Interviewer: The target is a phosphotransferase/anion transporter protein from Bacillota, and the sequence may be only one domain of it. The binder is a 90-residue minibinder.
Target sequence: MSELFAKEHIKLNLDLKDKDAYLRYIAQLALELGIGKEAQGVYEGLVKRENEFATNLGGGIAIPHTKSEHILKPAVLVLKPRREVAWGDGGEEGVRVIIGILSRNEQGGNAHLELLASLARKLIDGVFKKILVTSGSEEEIFFLVEQALYS
Starting design: MNNEKFIKILKEVGFKDKRQEVSLRVLVISHYDLSDKDYKKVIKIFLKKVLGIDDDELVEKIFEVFSKLPKLSEEKLAEGLKEIKKRFGQ

The two are predicted to dock like this:
């Protein structure tokens, strides 16, 4: 798992209880894929970041992210809940796509932020966003997101 | 200030270009344990890549508003966003 984004980073049709369950899922998946060295530390980093300012972008998309010593290599994960998930303080639009962004905690690194910027550029594209939100195809989502990350 | 209140005020100020609105939402949530210098660089790159804007005064204004965001009153946030909107040419 040296790749930033791979097909096994995509998990569709999830039906977890709430935002916290999805953050825990991201952390556990990171451990299973060799991205994180332990799930609890990754989870705590995600929670700490969310508590600062919830990562709900609107349009059904959240981008939970963390820069942590518990991350061994950078990665993007895409989770699609079966049902909308509350993400924030209760007034925000429900989330249908969760894009987890995990980065190593290293000095002088702007790579995490350039990753966020590249992805955000595509997320304002109405066609890209519509396909991402509505697609049930792992292959389609993989090609969409890979293009956004490497272009 | 929290994300719910930020979104409410952002919509009340009313950015005509959705790309501008989404860009500001991303920039708010992109502030994560960065030095002032690094965050200004992020803002500059984002404005250029996403909006095609190369305007250092706009970078500074966005930085001033968003680096203080947790501590801003709703009134001060609205004032800052209106100044940003004006700089976008609206």
């Amino acid at each position: 798992m040296s790749e930033l984004f791979a097909k096994e980073h995509i998990k569709l049709n999830l039906d977890l209880k709430d935002k916290d369950a999805y953050l825990r899922y991201i952390a556990q998946l990171a451990l299973e894929l060799g991205i994180g060295k332990e799930a609890q530390g990754v989870y705590e980093g995600l929670v700490k970041r969310e508590n600062e300012f919830a990562t709900n972008l609107g349009g059904g998309i959240a981008i939970p992210h963390t820069k942590s010593e518990h991350i061994l290599k950078p990665a993007v994960l895409v989770l699609k809940p079966r049902r909308e998930v509350a993400w924030g303080d209760g007034g925000e639009e429900g989330v249908r796509v969760i894009i987890g962004i995990l980065s190593r905690n290293e000095q002088g690194g702007n790579a995490h932020l350039e990753l966020l910027a590249s992805l955000a550029r595509k997320l304002i594209d109405g066609v890209f966003k519509k396909i991402l939100v509505t697609s049930g195809s792992e292959e389609e989502i993989f090609f969409l997101v890979e293009q956004a990350l490497y272009s | 200030m929290n994300n719910e209140k930020f979104i409410k005020i952002l919509k009340e100020v009313g950015f005509k270009d959705k790309r501008q609105e989404v860009s500001l939402r991303v920039l708010v949530i992109s502030h994560y344990d960065l030095s002032d210098k690094d965050y200004k660089k992020v803002i500059k790159i984002f404005l250029k890549k996403v909006l095609g804007i190369d305007d250092d005064e706009l970078v500074e204004k966005i930085f001033e508003v968003f680096s203080k965001l947790p501590k801003l009153s709703e009134e001060k946030l609205a004032e800052g966003l209106k100044e940003i909107k004006k700089r976008f040419g609206q």
What is this target, and where does the binder sit on it?

Designer: Bacterial phosphotransferase systems couple sugar uptake to phosphorylation. The site here combines a loop from F53 to G58, an acidic loop around D89 and E92, and a helical face with L113, A117, A120, R121 and I124. R49 and E52 lie beside the first loop, with H65 and K67 on a nearby strand. The binder's helix 1 meets F53 and E92, helix 2 crosses F53, L57 and I124, and helix 3 covers the helical face. The structures and the binding outcomes are all computed; nothing here has been measured.

Interviewer: Start with R25A/Y32N. R25 is on helix 2, Y32 in the loop after it. What happens?

Designer: Predicted affinity falls, so the starting design stands. R25 hydrogen-bonds to the backbone of the target's L57 and rests against that residue, while Y32 lies on the target's R49. The mutant has no reliable predicted placement, so its new contacts can't be read. Alanine is too short to replace arginine's hydrogen bond, which may be part of the cost, but the two substitutions aren't separated.

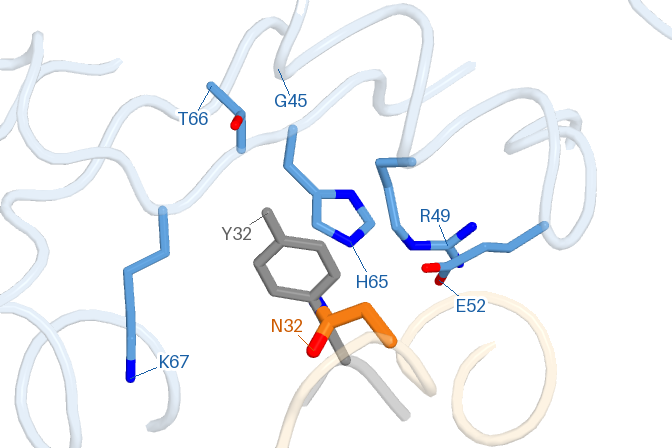
Y32N beside the target's R49, E52 and H65, with the old side chain in gray, the new one in orange and the target in blue. Throughout, dashed lines are the polar contacts of just the one model drawn; the text follows the consensus of the predictions, so the two can differ.

Interviewer: Next, I29Y/K49D, on helices 2 and 3.

Designer: This pair is expected to hurt, and it is dropped. I29's side chain sits among the target's F53, T55 and I63, and its backbone bonds to R49. K49 also uses its backbone, to reach R121. The mutant's pose is too uncertain to show what replaces these contacts. Tyrosine is larger and more polar than isoleucine, so it may suit that apolar spot poorly.

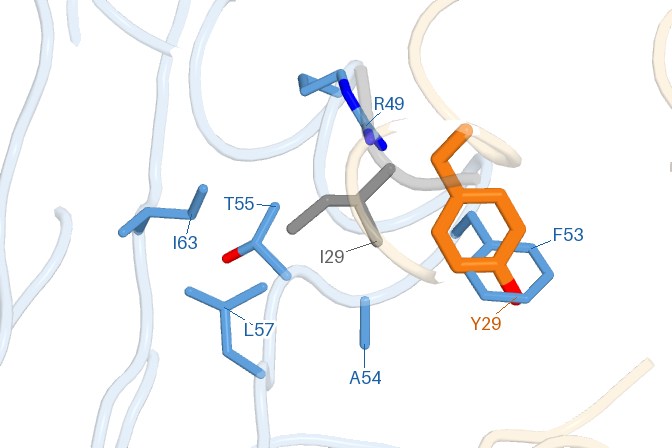
I29Y laid onto the earlier design's pose, near the target's F53, T55 and I63.

Interviewer: And N3D/L69E? N3 is on helix 1, L69 in a loop.

Designer: Worse again, by prediction, so neither is kept. N3 touches the target's F53 and hydrogen-bonds to E92; L69 also lies against F53. No dependable pose emerges for the mutant. Both substitutions add negative charge, one near acidic E92 and one against an aromatic ring, and that plausibly works against binding.

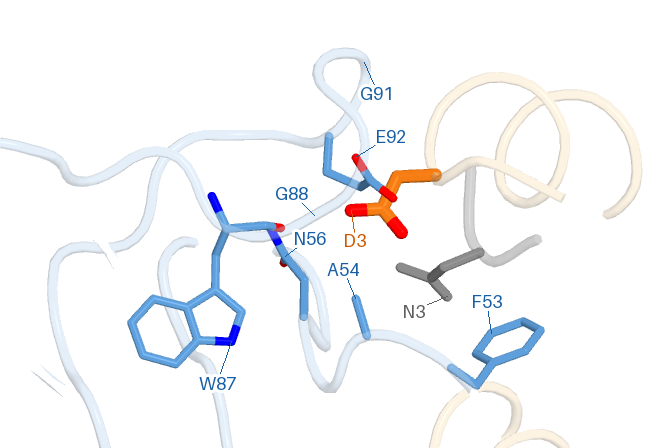
N3D laid onto the earlier design's pose, near the target's F53 and E92.

Interviewer: Now L34K/K41L, which moves a lysine's charge from helix 3 to the loop before it.

Designer: Predicted affinity drops, and the starting design remains the best design so far. L34 packs against the target's L113, whereas K41 only grazes N110. The new contacts are unresolved. A charged lysine is probably a poor partner for L113, though K41L could also contribute.

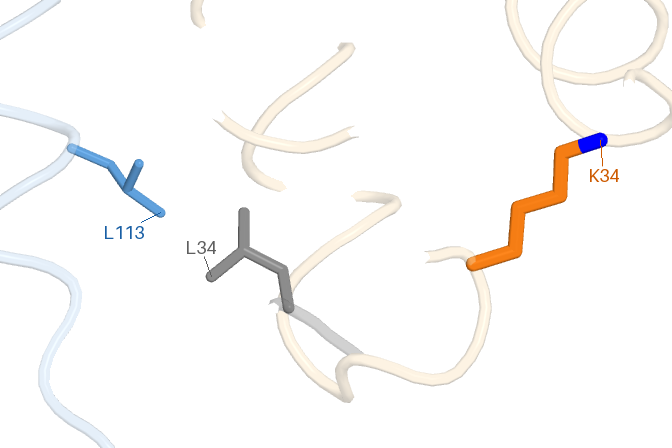
L34K laid onto the earlier design's pose, near the target's L113.

Interviewer: A single substitution next: S30D, on helix 2.

Designer: It is expected to hurt and isn't carried forward. S30 has only marginal contact with the target's R49, L113 and L116, and the mutant's own placement is unclear. An acid near R49 might even look attractive on charge grounds, so the contacts don't explain this result.

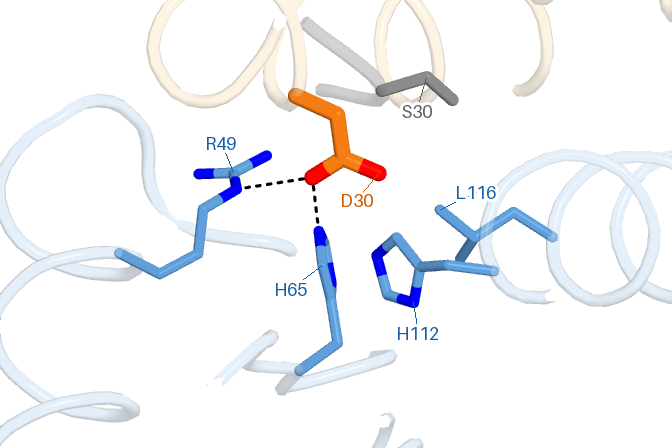
S30D near the target's R49, H65, H112 and L116.

Interviewer: Back to position 29, with I29D alone.

Designer: The prediction is again a plain loss, and I29 stays. The isoleucine has apolar contact with the target's F53 and I63, and also touches T55. We can't see where the aspartate settles, but a charged side chain likely pays a price for sitting among apolar neighbors, even with R49 close by.

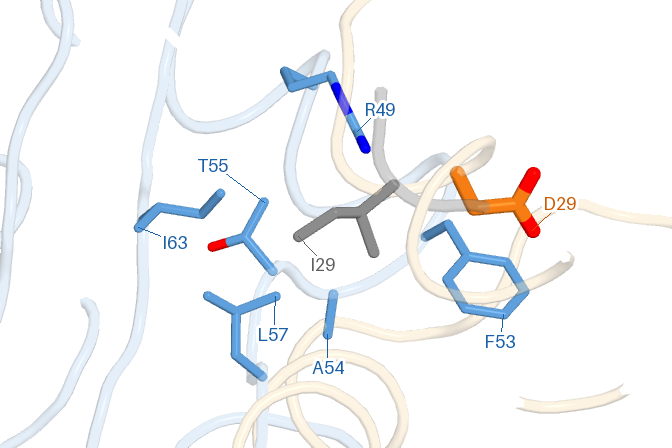
I29D laid onto the earlier design's pose, near the target's R49, F53, T55 and I63.

Interviewer: What about I29H, a ring rather than an acid?

Designer: Histidine is predicted to bind less well too, so the best design so far is unchanged. The contacts at stake are the same: F53, T55 and I63 on the target. The mutant's pose is not trustworthy enough to describe. Like tyrosine and aspartate, histidine is more polar than isoleucine, which may be the shared problem.

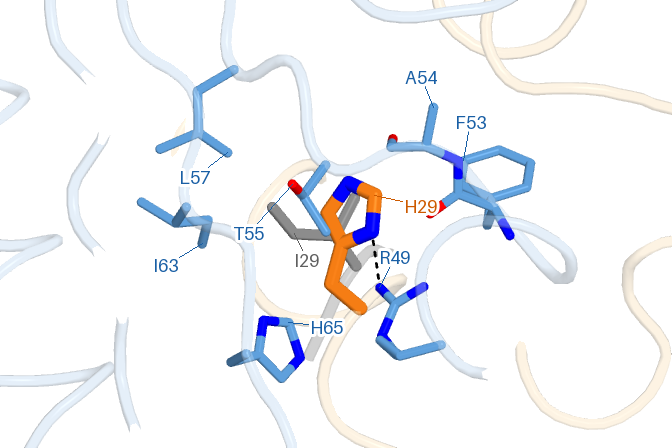
I29H near the target's R49, F53, T55 and I63.

Interviewer: F6V/V50I trims a side chain on helix 1 and extends one on helix 3.

Designer: The modelled binding weakens, and both are discarded. F6 lies on the target's F53; V50 contacts R121 and I124. The mutant's contacts remain unknown. Valine is smaller than phenylalanine and has no ring to set against F53, a possible reason, but V50I came along with it.

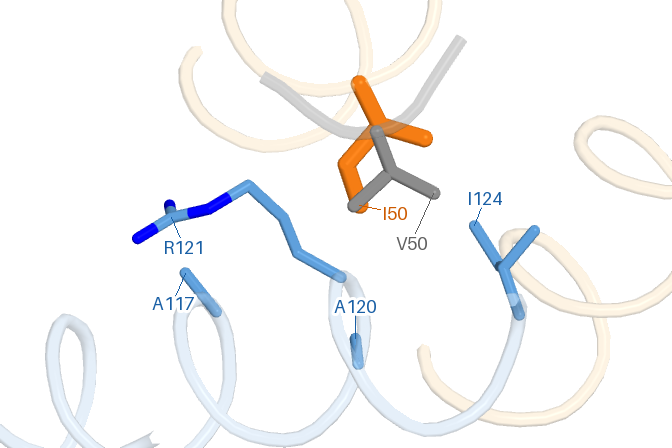
V50I near the target's A117, A120, R121 and I124.

Interviewer: Then R19E/Y32K, on helix 2 and the loop after it.

Designer: Another predicted loss; the starting design holds. R19 leans on the target's I124 and Y32 on R49. Neither new side chain has a dependable position. Lysine removes the aromatic ring and places positive charge near positive R49, which could hurt, though R19E may share the blame.

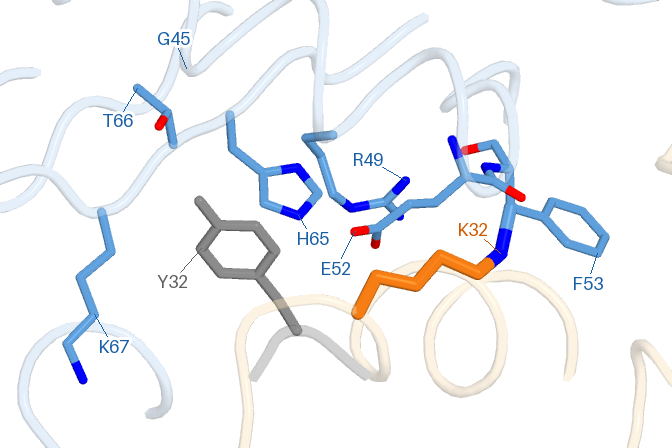
Y32K near the target's R49, E52, F53 and H65.

Interviewer: N3K/R25K puts lysine at two positions we've seen.

Designer: Predicted affinity falls here as well, and neither lysine is kept. N3 gives up its hydrogen bond to the target's E92 as an asparagine, and R25 its bond to the L57 backbone as an arginine; whether lysine restores either is unclear from the model. R25K preserves the positive charge, so charge alone may not be enough there, but the pair can't settle it.

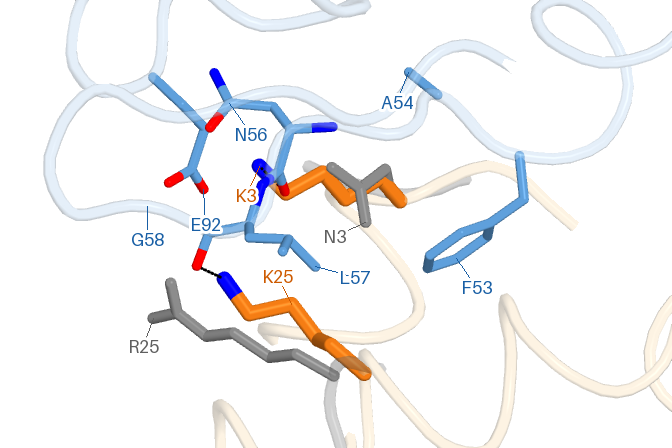
N3K and R25K near the target's F53, L57 and E92.

Interviewer: K41R is a gentler swap, on helix 3.

Designer: It makes essentially no predicted difference, so K41 is retained. The lysine hardly contacts the target's N110, while the arginine hydrogen-bonds to it. That extra bond brings no visible gain. Both side chains are long and positively charged, which fits a neutral result.

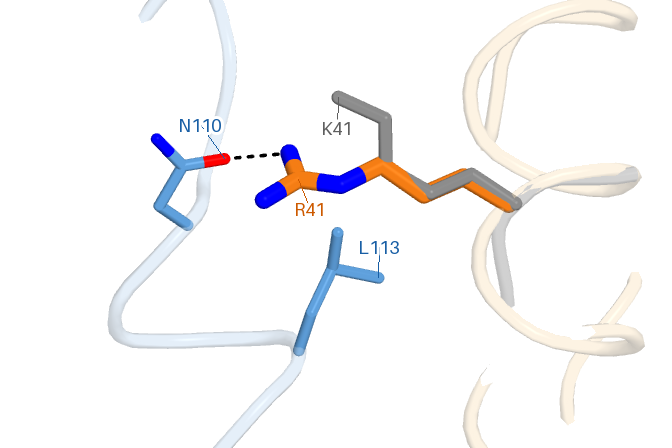
K41R near the target's N110 and L113.

Interviewer: I7V removes a little bulk from helix 1.

Designer: Predicted affinity rises, and V7 becomes part of the best design so far. Oddly, I7 has only a light contact with the target's E92, and V7 has no lasting contact at all. The interface therefore doesn't explain the gain.

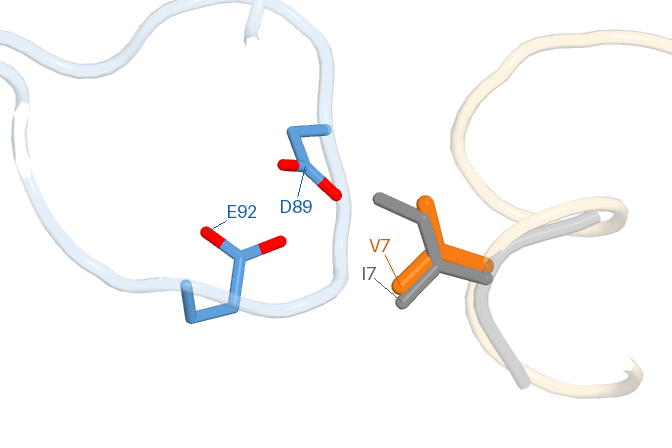
I7V near the target's D89 and E92.

Interviewer: On the V7 design, S23L/R25A changes two helix 2 positions.

Designer: This one is expected to hurt badly, and it is rejected. S23 is at the fringe of the target's I124. R25 now hydrogen-bonds to the backbone of both N56 and L57 and packs on L57. The mutant's placement is unresolved, but alanine can't make those side-chain bonds, a likely contributor. S23L's share is unknown.

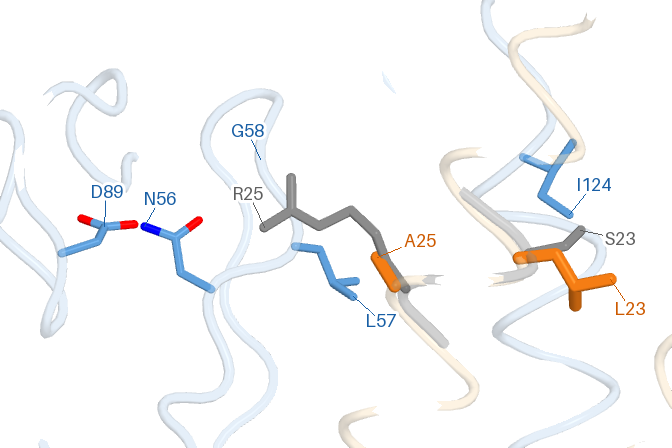
R25A and S23L near the target's N56, L57 and I124.

Interviewer: F6M/V50Y revisits helices 1 and 3.

Designer: The prediction worsens, so F6 and V50 both stay. They contact the target's F53 and the R121/I124 patch respectively, and what the new side chains do is uncertain. Methionine is apolar but not aromatic, so a lost ring against F53 may matter, as it may have with F6V. Tyrosine's much greater bulk at 50 is an equally open suspect.

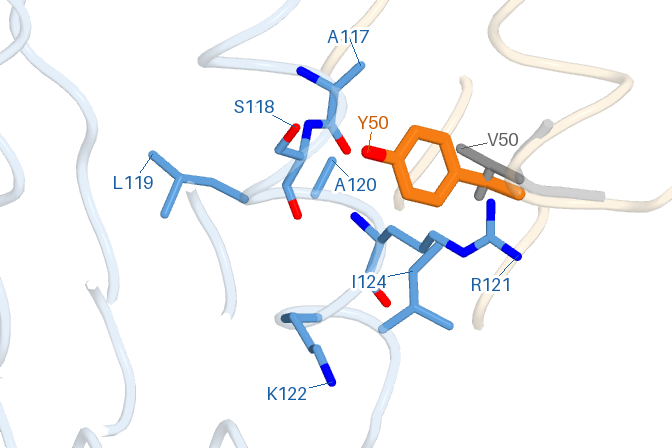
V50Y laid onto the earlier design's pose, near the target's A117, A120, R121 and I124.

Interviewer: Next, E4F/V22Q, on helices 1 and 2.

Designer: A large predicted improvement, and both substitutions are carried forward. E4 sits against the target's D89 and G90; F4 shifts to G91 and E92. Q22 keeps V22's contact with I124 and adds a hydrogen bond to the L57 backbone. Removing an acid from an acidic loop probably helps, but this mutant alone can't divide the credit.

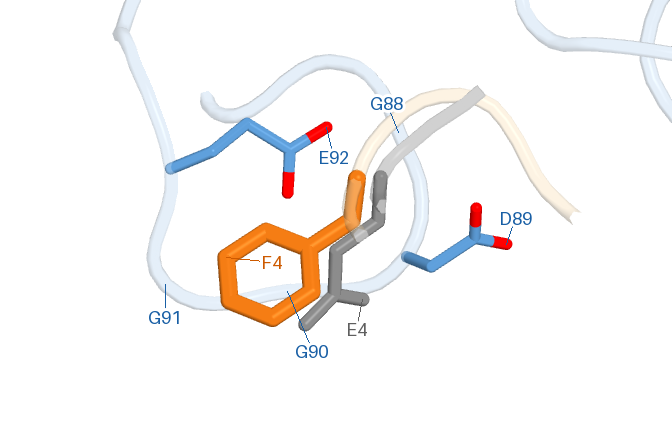
E4F near the target's D89, G90, G91 and E92.

Interviewer: With F4 and Q22 in place, what does Y32F/F46L do?

Designer: It is expected to help further, and the pair joins the best design so far. F32 keeps Y32's contacts with the target's E52 and F53 and adds R49. L46 stays on A120 and I124 and gains R121. Elsewhere, D33 reaches K67, and D38 packs on L113 and hydrogen-bonds to the N110 backbone. F32 retains the ring without the polar hydroxyl, which may suit F53, though L46 could be responsible instead.

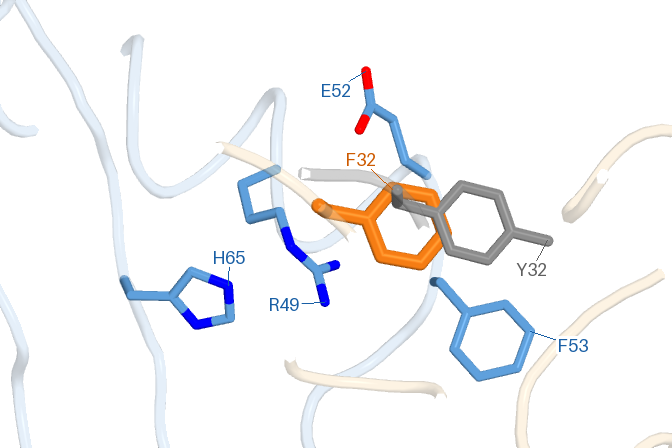
Y32F near the target's R49, E52, F53 and H65.

Interviewer: F32N then tests that loop position alone.

Designer: Predicted affinity falls, and F32 stays. Asparagine loses the contacts with the target's R49, E52 and F53, leaving only a faint touch on H65. D33 also leaves H65, and D38 loses its bond to the N110 backbone. Q22 gains a bond to the L57 backbone, evidently not enough to compensate. Losing a large apolar ring is the simplest inference.

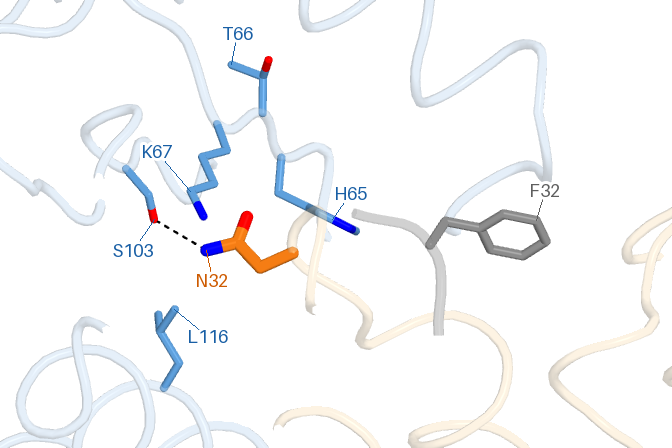
F32N near the target's H65, T66 and K67, with the old binder laid onto the new pose.

Interviewer: And F4E, which puts the original acid back on helix 1?

Designer: It hurts, by prediction, so F4 is kept. E4 returns to the target's D89 and G90, giving up G91 and E92. N3 loses A54, D33 loses H65, and D38 loses its N110 backbone bond. With Q22 unchanged, this supports phenylalanine itself as useful at position 4, plausibly because it avoids placing like charges together.

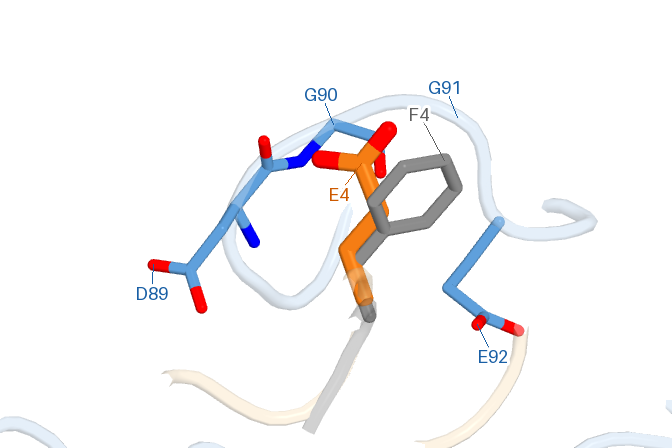
F4E near the target's D89, G90, G91 and E92.

Interviewer: So which design finishes as the overall best?

Designer: The one carrying E4F/I7V/V22Q/Y32F/F46L, whose predicted binding is far better than the starting design's.
Final design: MNNFKFVKILKEVGFKDKRQEQSLRVLVISHFDLSDKDYKKVIKILLKKVLGIDDDELVEKIFEVFSKLPKLSEEKLAEGLKEIKKRFGQ

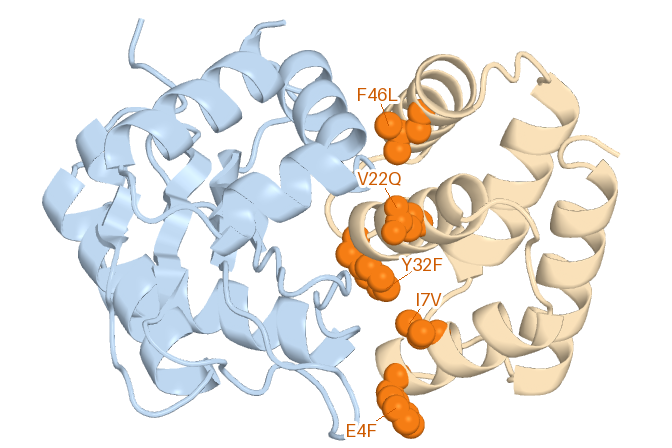
The whole final complex, with the target in pale blue, the binder in pale orange and the side chains that differ from the start as orange spheres.

Interviewer: What does this target want from a binder?

Designer: Near the acidic loop, the predictions favor an uncharged aromatic at position 4: F4 beats E4 even when nothing else changes. Around the target's F53, they favor F32 over N32 in a direct comparison, and I29 over aspartate or histidine. N3, F6 and L69 also meet F53, and their replacements all did worse, but only in pairs.

At the L57 loop, R25 looks valuable for its side-chain bonds to the backbone. Alanine and lysine there both accompanied losses, though never alone. Q22 is promising but was not isolated.

Helix 3 covers the target's helical face mainly with apolar side chains: V42, I45, L46 and V50. L46's own effect is unproven, as are those of the V50 replacements. K41 tolerates arginine, while V7 helps for reasons the contacts don't show.

What to avoid, on these predictions, is an acid at position 4, 29 or 30, and polar replacements for I29 or F32. Be wary, too, of counting hydrogen bonds: K41R gained one without improving the outcome, and F32N gained one while losing ground.